The target was an acyltransferase from Deinococcus, or possibly one domain of it. Its site was a largely helical surface near the N-terminus, mixing hydrophobic and polar side chains.

Target sequence: MSRVKFLAAQRLIAQLPATRMFEQKRQLLRWAGVQVGGGTRIHSGAHFDTAHVVLGEDIWIGGGVFIGGNPGAPVVIEDNVDIAPRVMIITGSHEVGGATRRAGPGFSKGVTIGRGSWLGAGSLVMPGVTLGPGSIVAAGSVVTKDVPPNSLVAGVPARLVRALEE

Starting 76-residue minibinder: SDSFRRVLGDFLKLFKEILALFRNSGGDSDQRILRVVQKFMRFFRRNRDYFDSDDDDEEIDFFFNLFFFILFLLLE

Backbone model:
């Protein structure tokens, strides 16, 4: 039931105006069984790969964003998070295999984006990362490890640039 | 507008097709959802230039609100 509703919701959202009718987009996701908080605004070009996502309140999700999720390994995006265009949040990967097939056994690890954080355009968040509240990921960065609260991180792989005021 | 009336005509055809799906109910609800979505997707594709225009948000919002109203009533 919810898989079919989710497929339908995703396809219908893509037809809505890019930057308006946000309540209708929220209602489509909720109809499909996705928890979405009030005030959350989703660009019609954002892509949810699965229904294993939890969205808080007053989030912005830009165009070209890809949000993964797997059973037991969801993507959780807390309140007041801003996700700039073309950000990718993934939850699946592979162990390193042998020379005949480097993508070895698959695994999934959830991702949490802490409240108030800002993900810069084109950044990537790898499986298993917890991004602490109030943190900033600079555009184009690749986050491979947990980020403490109130931190600006940048680079490939991302490193702490400085602490931010509370 | 002339475009509004043409798109409204297409929408009324869509609505009649959707009602026919529910008149012949007794099938799998998942299959009915997929067929309704398919008909809406075809409608949006046929009228993409109208819906992608920024010329009259009120006309466009009318169709989206009507679409959402129908979806809410028919697919619960």
């Amino acid at each position: 039931m919810s898989r079919v509703k989710f497929l339908a919701a995703q396809r219908l959202i893509a037809q809505l105006p890019a930057t308006r009718m946000f309540e209708q987009k929220r209602q489509l996701l909720r109809w499909a069984g996705v928890q979405v908080g009030g005030g959350t605004r989703i660009h019609s070009g954002a892509h949810f790969d699965t229904a294993h996502v939890v969205l808080g309140e007053d989030i912005w999700i830009g165009g070209g964003v890809f949000i993964g999720g797997n059973p037991g390994a969801p993507v959780v995006i807390e309140d007041n998070v801003d996700i700039a265009p073309r950000v990718m949040i993934i939850t699946g990967s592979h162990e390193v295999g042998g020379a005949t097939r480097r993508a070895g056994p698959g695994f999934s690890k959830g991702v949490t984006i802490g409240r108030g954080s800002w993900l810069g355009a084109g950044s990537l968040v790898m499986p298993g990362v917890t991004l602490g509240p109030g943190s900033i990921v600079a555009a184009g960065s690749v986050v491979t490890k947990d980020v403490p609260p109130n931190s600006l991180v940048a680079g490939v792989p991302a490193r702490l640039v400085r602490a931010l005021e509370e | 507008s002339d475009s509004f009336r043409r798109v409204l005509g297409d929408f009324l055809k869509l609505f009649k097709e959707i009602l026919a799906l529910f008149r012949n109910s007794g099938g799998d609800s998942d299959q009915r959802i997929l067929r309704v979505v398919q008909k809406f997707m075809r409608f949006f594709r046929r009228n993409r230039d109208y819906f992608d225009s920024d010329d009259d948000d009120e006309e466009i919002d009318f169709f989206f609100n009507l679409f959402f109203f129908i979806l809410f009533l028919l697919l619960e």

All structures and binding effects here were model predictions, and experiments might show otherwise.

The binder's second helix initially lay along target V4, A8, R11, L12 and Q15, while its third reached target L16, P17, M21, Q24 and L28. Binder D57 and D61 formed salt bridges with target R20.

The first design combined I33V, F44L and F67L, and came out behind the start in the prediction. In helix 2, V33 kept target V4 but lost W31, and L44 only grazed target Q15. In helix 3, L67 scarcely reached target L12. Each side chain had shrunk, which probably loosened the packing.

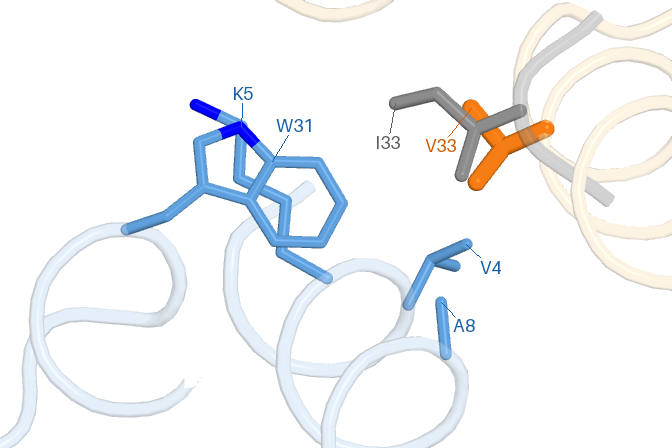
Binder I33V near target V4, K5, A8 and W31, with the old side chain gray, the new one orange and target residues blue. Throughout, dashed lines are the polar contacts of just the one model drawn; a bond that most other predictions lack is treated as absent in the text.

With D30A, R48K and F64I, computed binding went down sharply, and no reliable pose emerged. In helix 2, D30 had rested on target V4 and R48 had brushed Q15. In helix 3, F64 had covered target Q15, L16, P17 and M21, so losing its ring was a plausible but unproven cause.

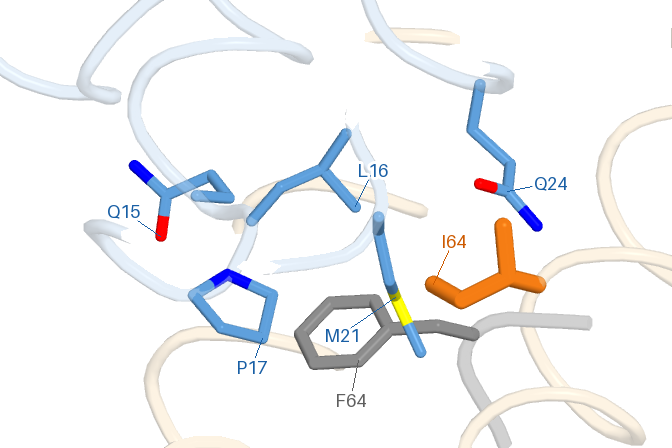
Binder F64I with target Q15, L16, P17, M21 and Q24.

M41V, R48M, F68I and L75F together were inferior by the score. Binder M41 had lain against target R11 and Q15, F68 against Q24 and L28, and L75 against W31. The variant's placement was too uncertain to show what replaced those contacts.

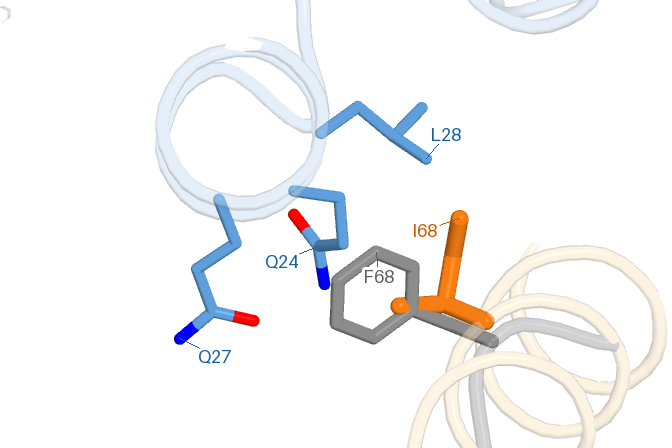
Binder F68I, laid onto the earlier pose, with target Q24, Q27 and L28.

Binder substitutions L12K, Q38D and L66I left predicted affinity about the same. These positions, one in each helix, had no stable target contact before or after, which may explain their tolerance. The start remained the running best.

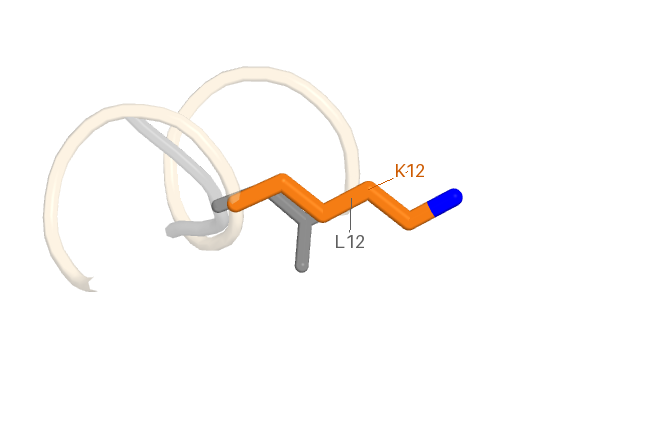
Binder L12K, with no target residue close enough to draw.

D57E alone came out about level in the prediction and was not kept. Either acid at this loop position lay against target R20 and formed a salt bridge, so the extra methylene apparently added little.

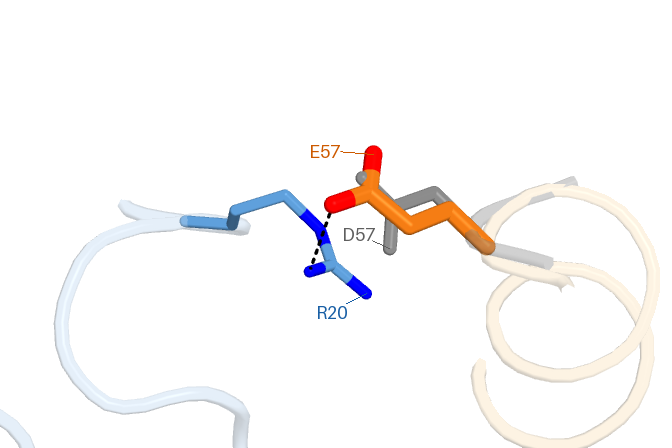
Binder D57E with target R20.

Predicted affinity decreased with L34Y, F64Y, F68L and L75K. Binder Y64 retained target L16, P17 and M21 and hydrogen-bonded to the Q15 backbone, while L68 still met Q24 and L28. However, Y34 largely withdrew from target V4, and K75 only skimmed K5 and W31. Weaker hydrophobic packing may have outweighed the new hydrogen bond.

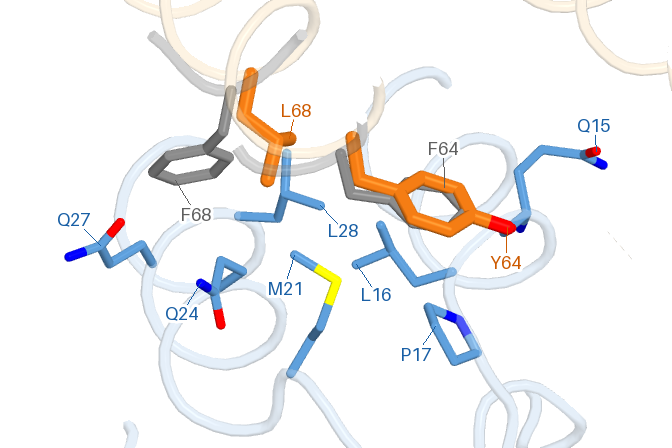
Binder F64Y and F68L with target Q15, L16, P17, M21, Q24, Q27 and L28.

The design carrying M41A, R48M and F68N also came out behind in the prediction, with no dependable pose. Alanine offered less surface for target R11 and Q15, and polar asparagine seemed a poor partner for target L28, though neither effect was isolated.

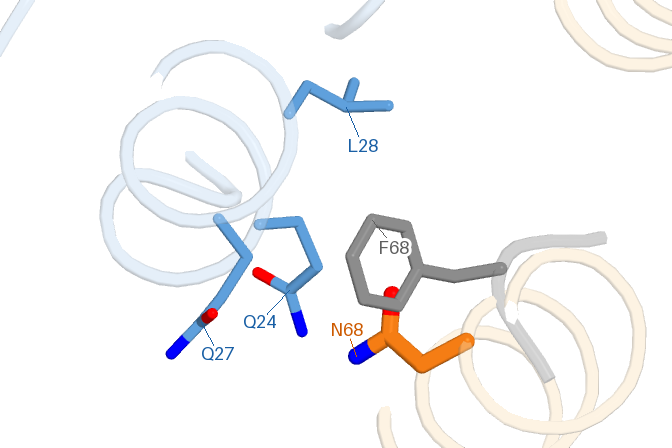
Binder F68N with target Q24, Q27 and L28.

With L75F alone, computed binding went up, giving a new running best. In the binder's C-terminal loop, leucine had packed against target W31, whereas F75 made backbone hydrogen bonds with K5 and W31. Binder F40 and M41 also gained target L12, although F64 lost Q15 and P17. The benefit may have come from a resettled interface more than from the ring itself. This substitution had earlier appeared in a losing combination, showing how companions can mask a useful change.

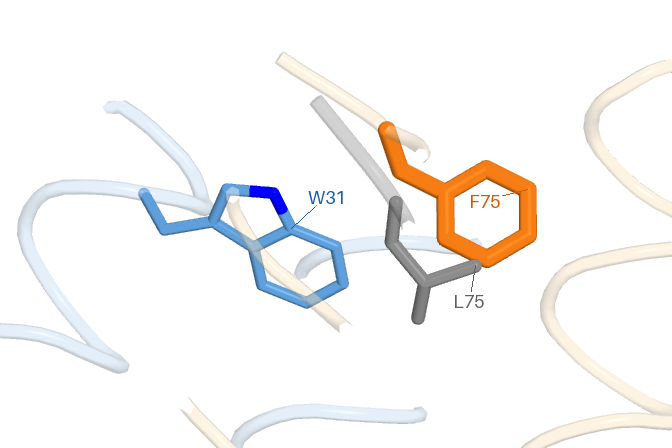
Binder L75F with target W31.

Adding D30E, V37R and F68G was far inferior by the score and left the pose unresolved. Binder V37 had contacted target L12, and F68 had covered L16, Q24 and L28. Putting a charge beside a leucine and deleting an aromatic side chain could each have disrupted that greasy surface.

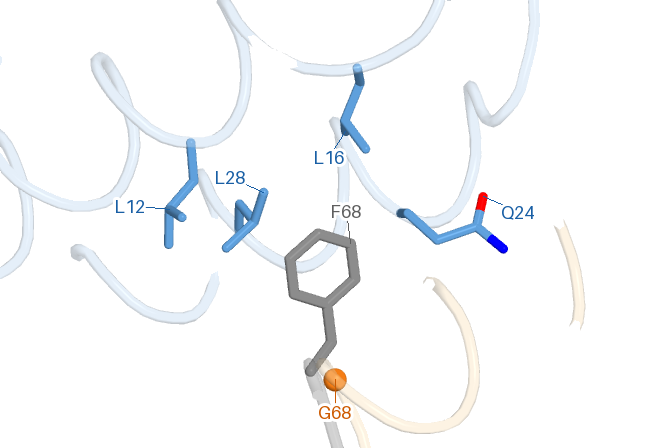
Binder F68G, laid onto the earlier pose, with target L12, L16, Q24 and L28.

F40Y, F51L and D61Q increased predicted affinity and were carried forward. In helix 2, Y40 kept target L12, while position 51 still had no lasting contact. In helix 3, Q61 stayed against target M21 but gave up the R20 salt bridge. Binder D54 picked up a bridge to R20, and R48 hydrogen-bonded to target Q15, perhaps compensating.

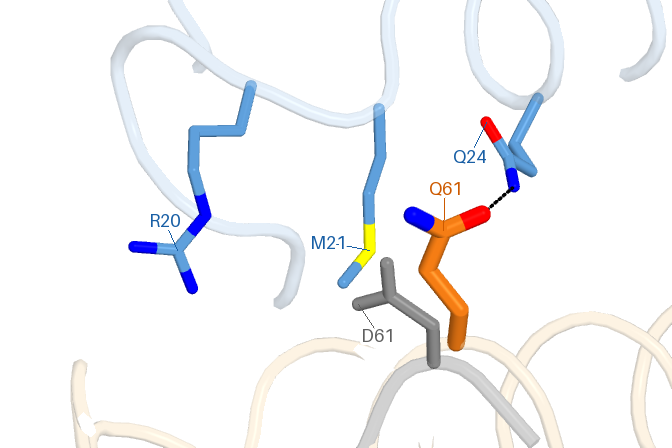
Binder D61Q with target R20, M21 and Q24.

V37T, I60F and F64H came out far behind that running best in the prediction. Binder T37 gained packing on target A8 and L12, and F60 added P17 to its M21 contact. H64 kept target L16 and M21 but lost Q15, while binder Y40 and F44 lost target L12. The smaller, more polar histidine may have suited this hydrophobic patch poorly.

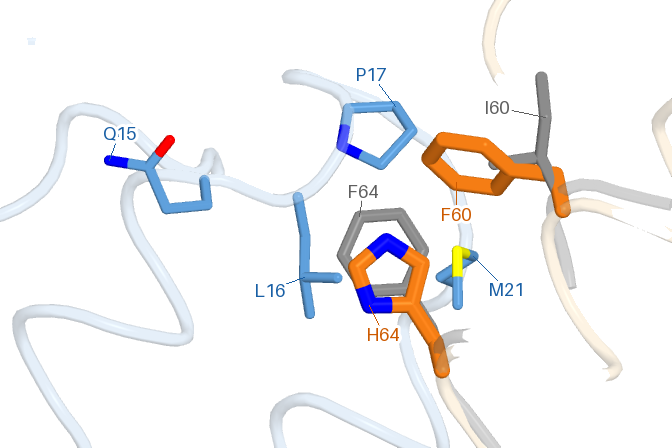
Binder F64H and I60F with target Q15, L16, P17 and M21.

V37T and I60F, now joined by M41I and F44V, were superior by the score, and all four entered the running best. Binder T37 settled on target A8 and L12, and I41 reached R11 as well as Q15. F60 spread over target L16, P17 and M21, apparently supplying a broader hydrophobic face than isoleucine. V44 gave up most of its predecessor's packing, so a ring there was dispensable in this setting. The contrast with the previous design cast suspicion on F64H, although the other substitutions differed too.

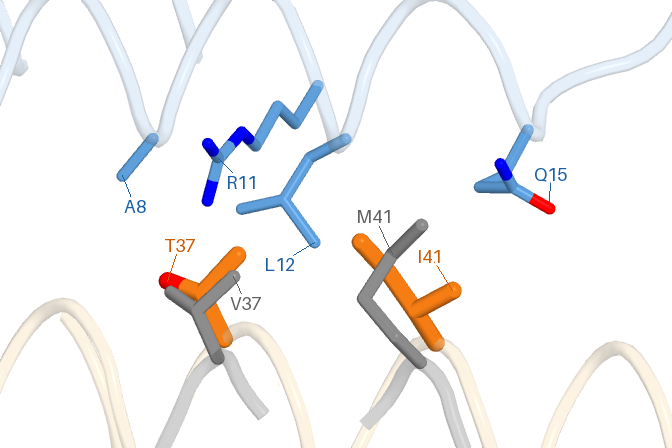
Binder M41I and V37T with target A8, R11, L12 and Q15.

Computed binding went down steeply with I41V, F67V and F75Y. Binder V41 lost target R11, V67 no longer held L12, and Y75 lay against K5 without the former W31 packing or backbone hydrogen bond. The valines were probably too short, though the tyrosine could have shared the blame.

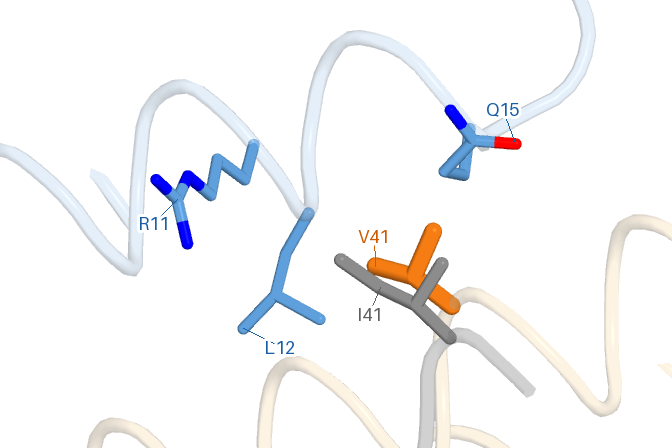
Binder I41V with target R11, L12 and Q15.

R45S, D57P, F64R and F67M brought a large decrease in predicted affinity, and the binder could not be placed reliably. Proline removed an acid that had paired with target R20. Arginine put a charge where F64 had covered target L16, M21, Q24 and L28, and methionine replaced the ring beside target L12. Any of these could have mattered.

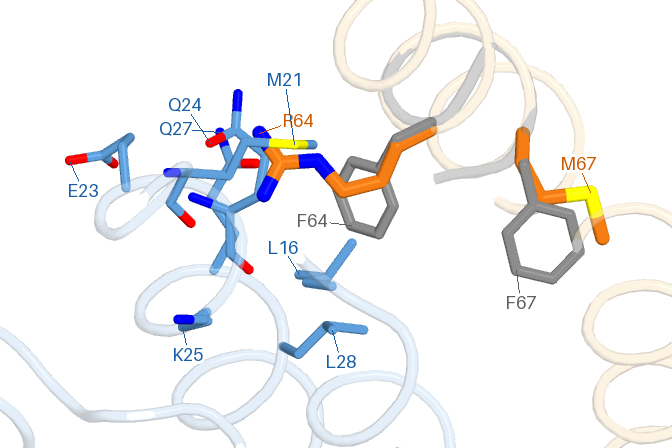
Binder F64R and F67M, laid onto the earlier pose, with target L16, M21, E23, Q24, K25, Q27 and L28.

Q38E, R45Q and E76P came out ahead in the prediction and became part of the running best. Binder position 38 still lacked a steady contact, and 45 remained marginal at target Q15. Terminal P76 took over the backbone hydrogen bond to target K5, while F75 hydrogen-bonded to target W31 and F72 packed against it. Proline may have steadied the tail, but it was not tested alone.

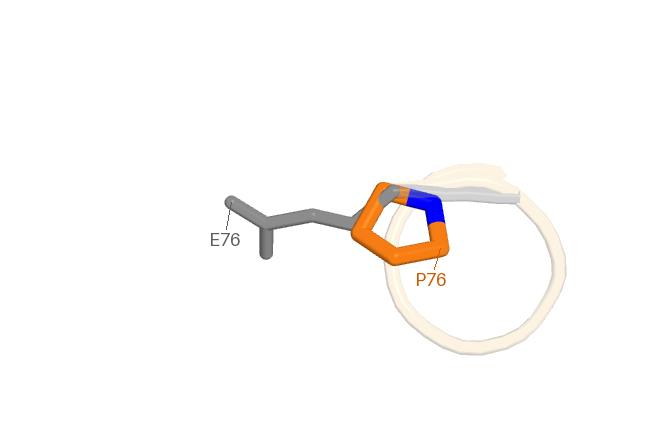
Binder E76P, with no target residue close enough to draw.

E38P by itself was far inferior by the score and yielded no trustworthy pose. Lost contacts could not explain this, since E38 had made no stable ones. Glutamine, aspartate and glutamate had all been accommodated here, so proline, which lacks a backbone NH, probably disrupted helix 2.

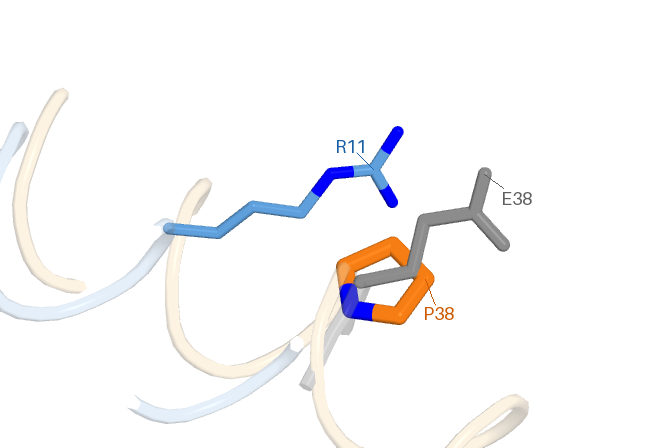
Binder E38P with target R11.

The overall best was therefore the design preceding E38P, carrying V37T, Q38E, F40Y, M41I, F44V, R45Q, F51L, I60F, D61Q, L75F and E76P. It came out far ahead of the start in the prediction, with a confidently modelled interface.

Final sequence: SDSFRRVLGDFLKLFKEILALFRNSGGDSDQRILRVTEKYIRFVQRNRDYLDSDDDDEEFQFFFNLFFFILFLLFP

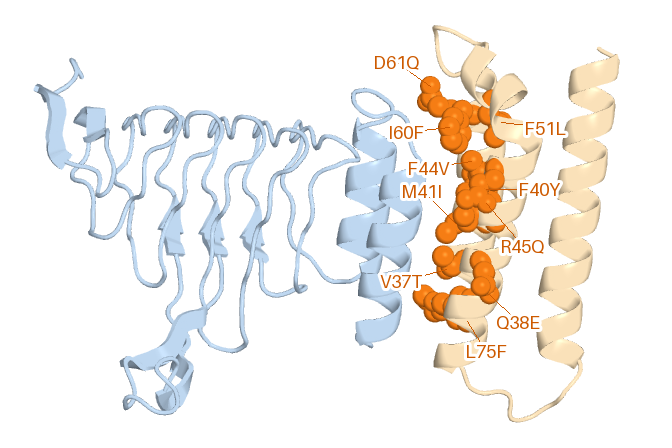
The final complex, with the target pale blue, the binder pale orange and side chains differing from the start as orange spheres.

For this target, the predictions favored broad hydrophobic coverage from helix 3: binder F60 and F64 over target L16 and M21, F67 on L12, F68 on L28, and F68, L71 and F72 around W31. In helix 2, they favored binder I33 and L34 against target V4, compact T37 and aromatic Y40 at L12, and I41 reaching R11 and Q15. Polar support came from binder R48 at target Q15, an acid at 57 for target R20, binder Q61 at target Q24, and the F75 and P76 backbone at target W31 and K5.

The predictions disfavored proline within helix 2 and designs that shortened I41 or replaced F64, F67 or F68 with smaller or more polar residues. The evidence on those packing positions came from combined substitutions, so their individual importance remained an inference.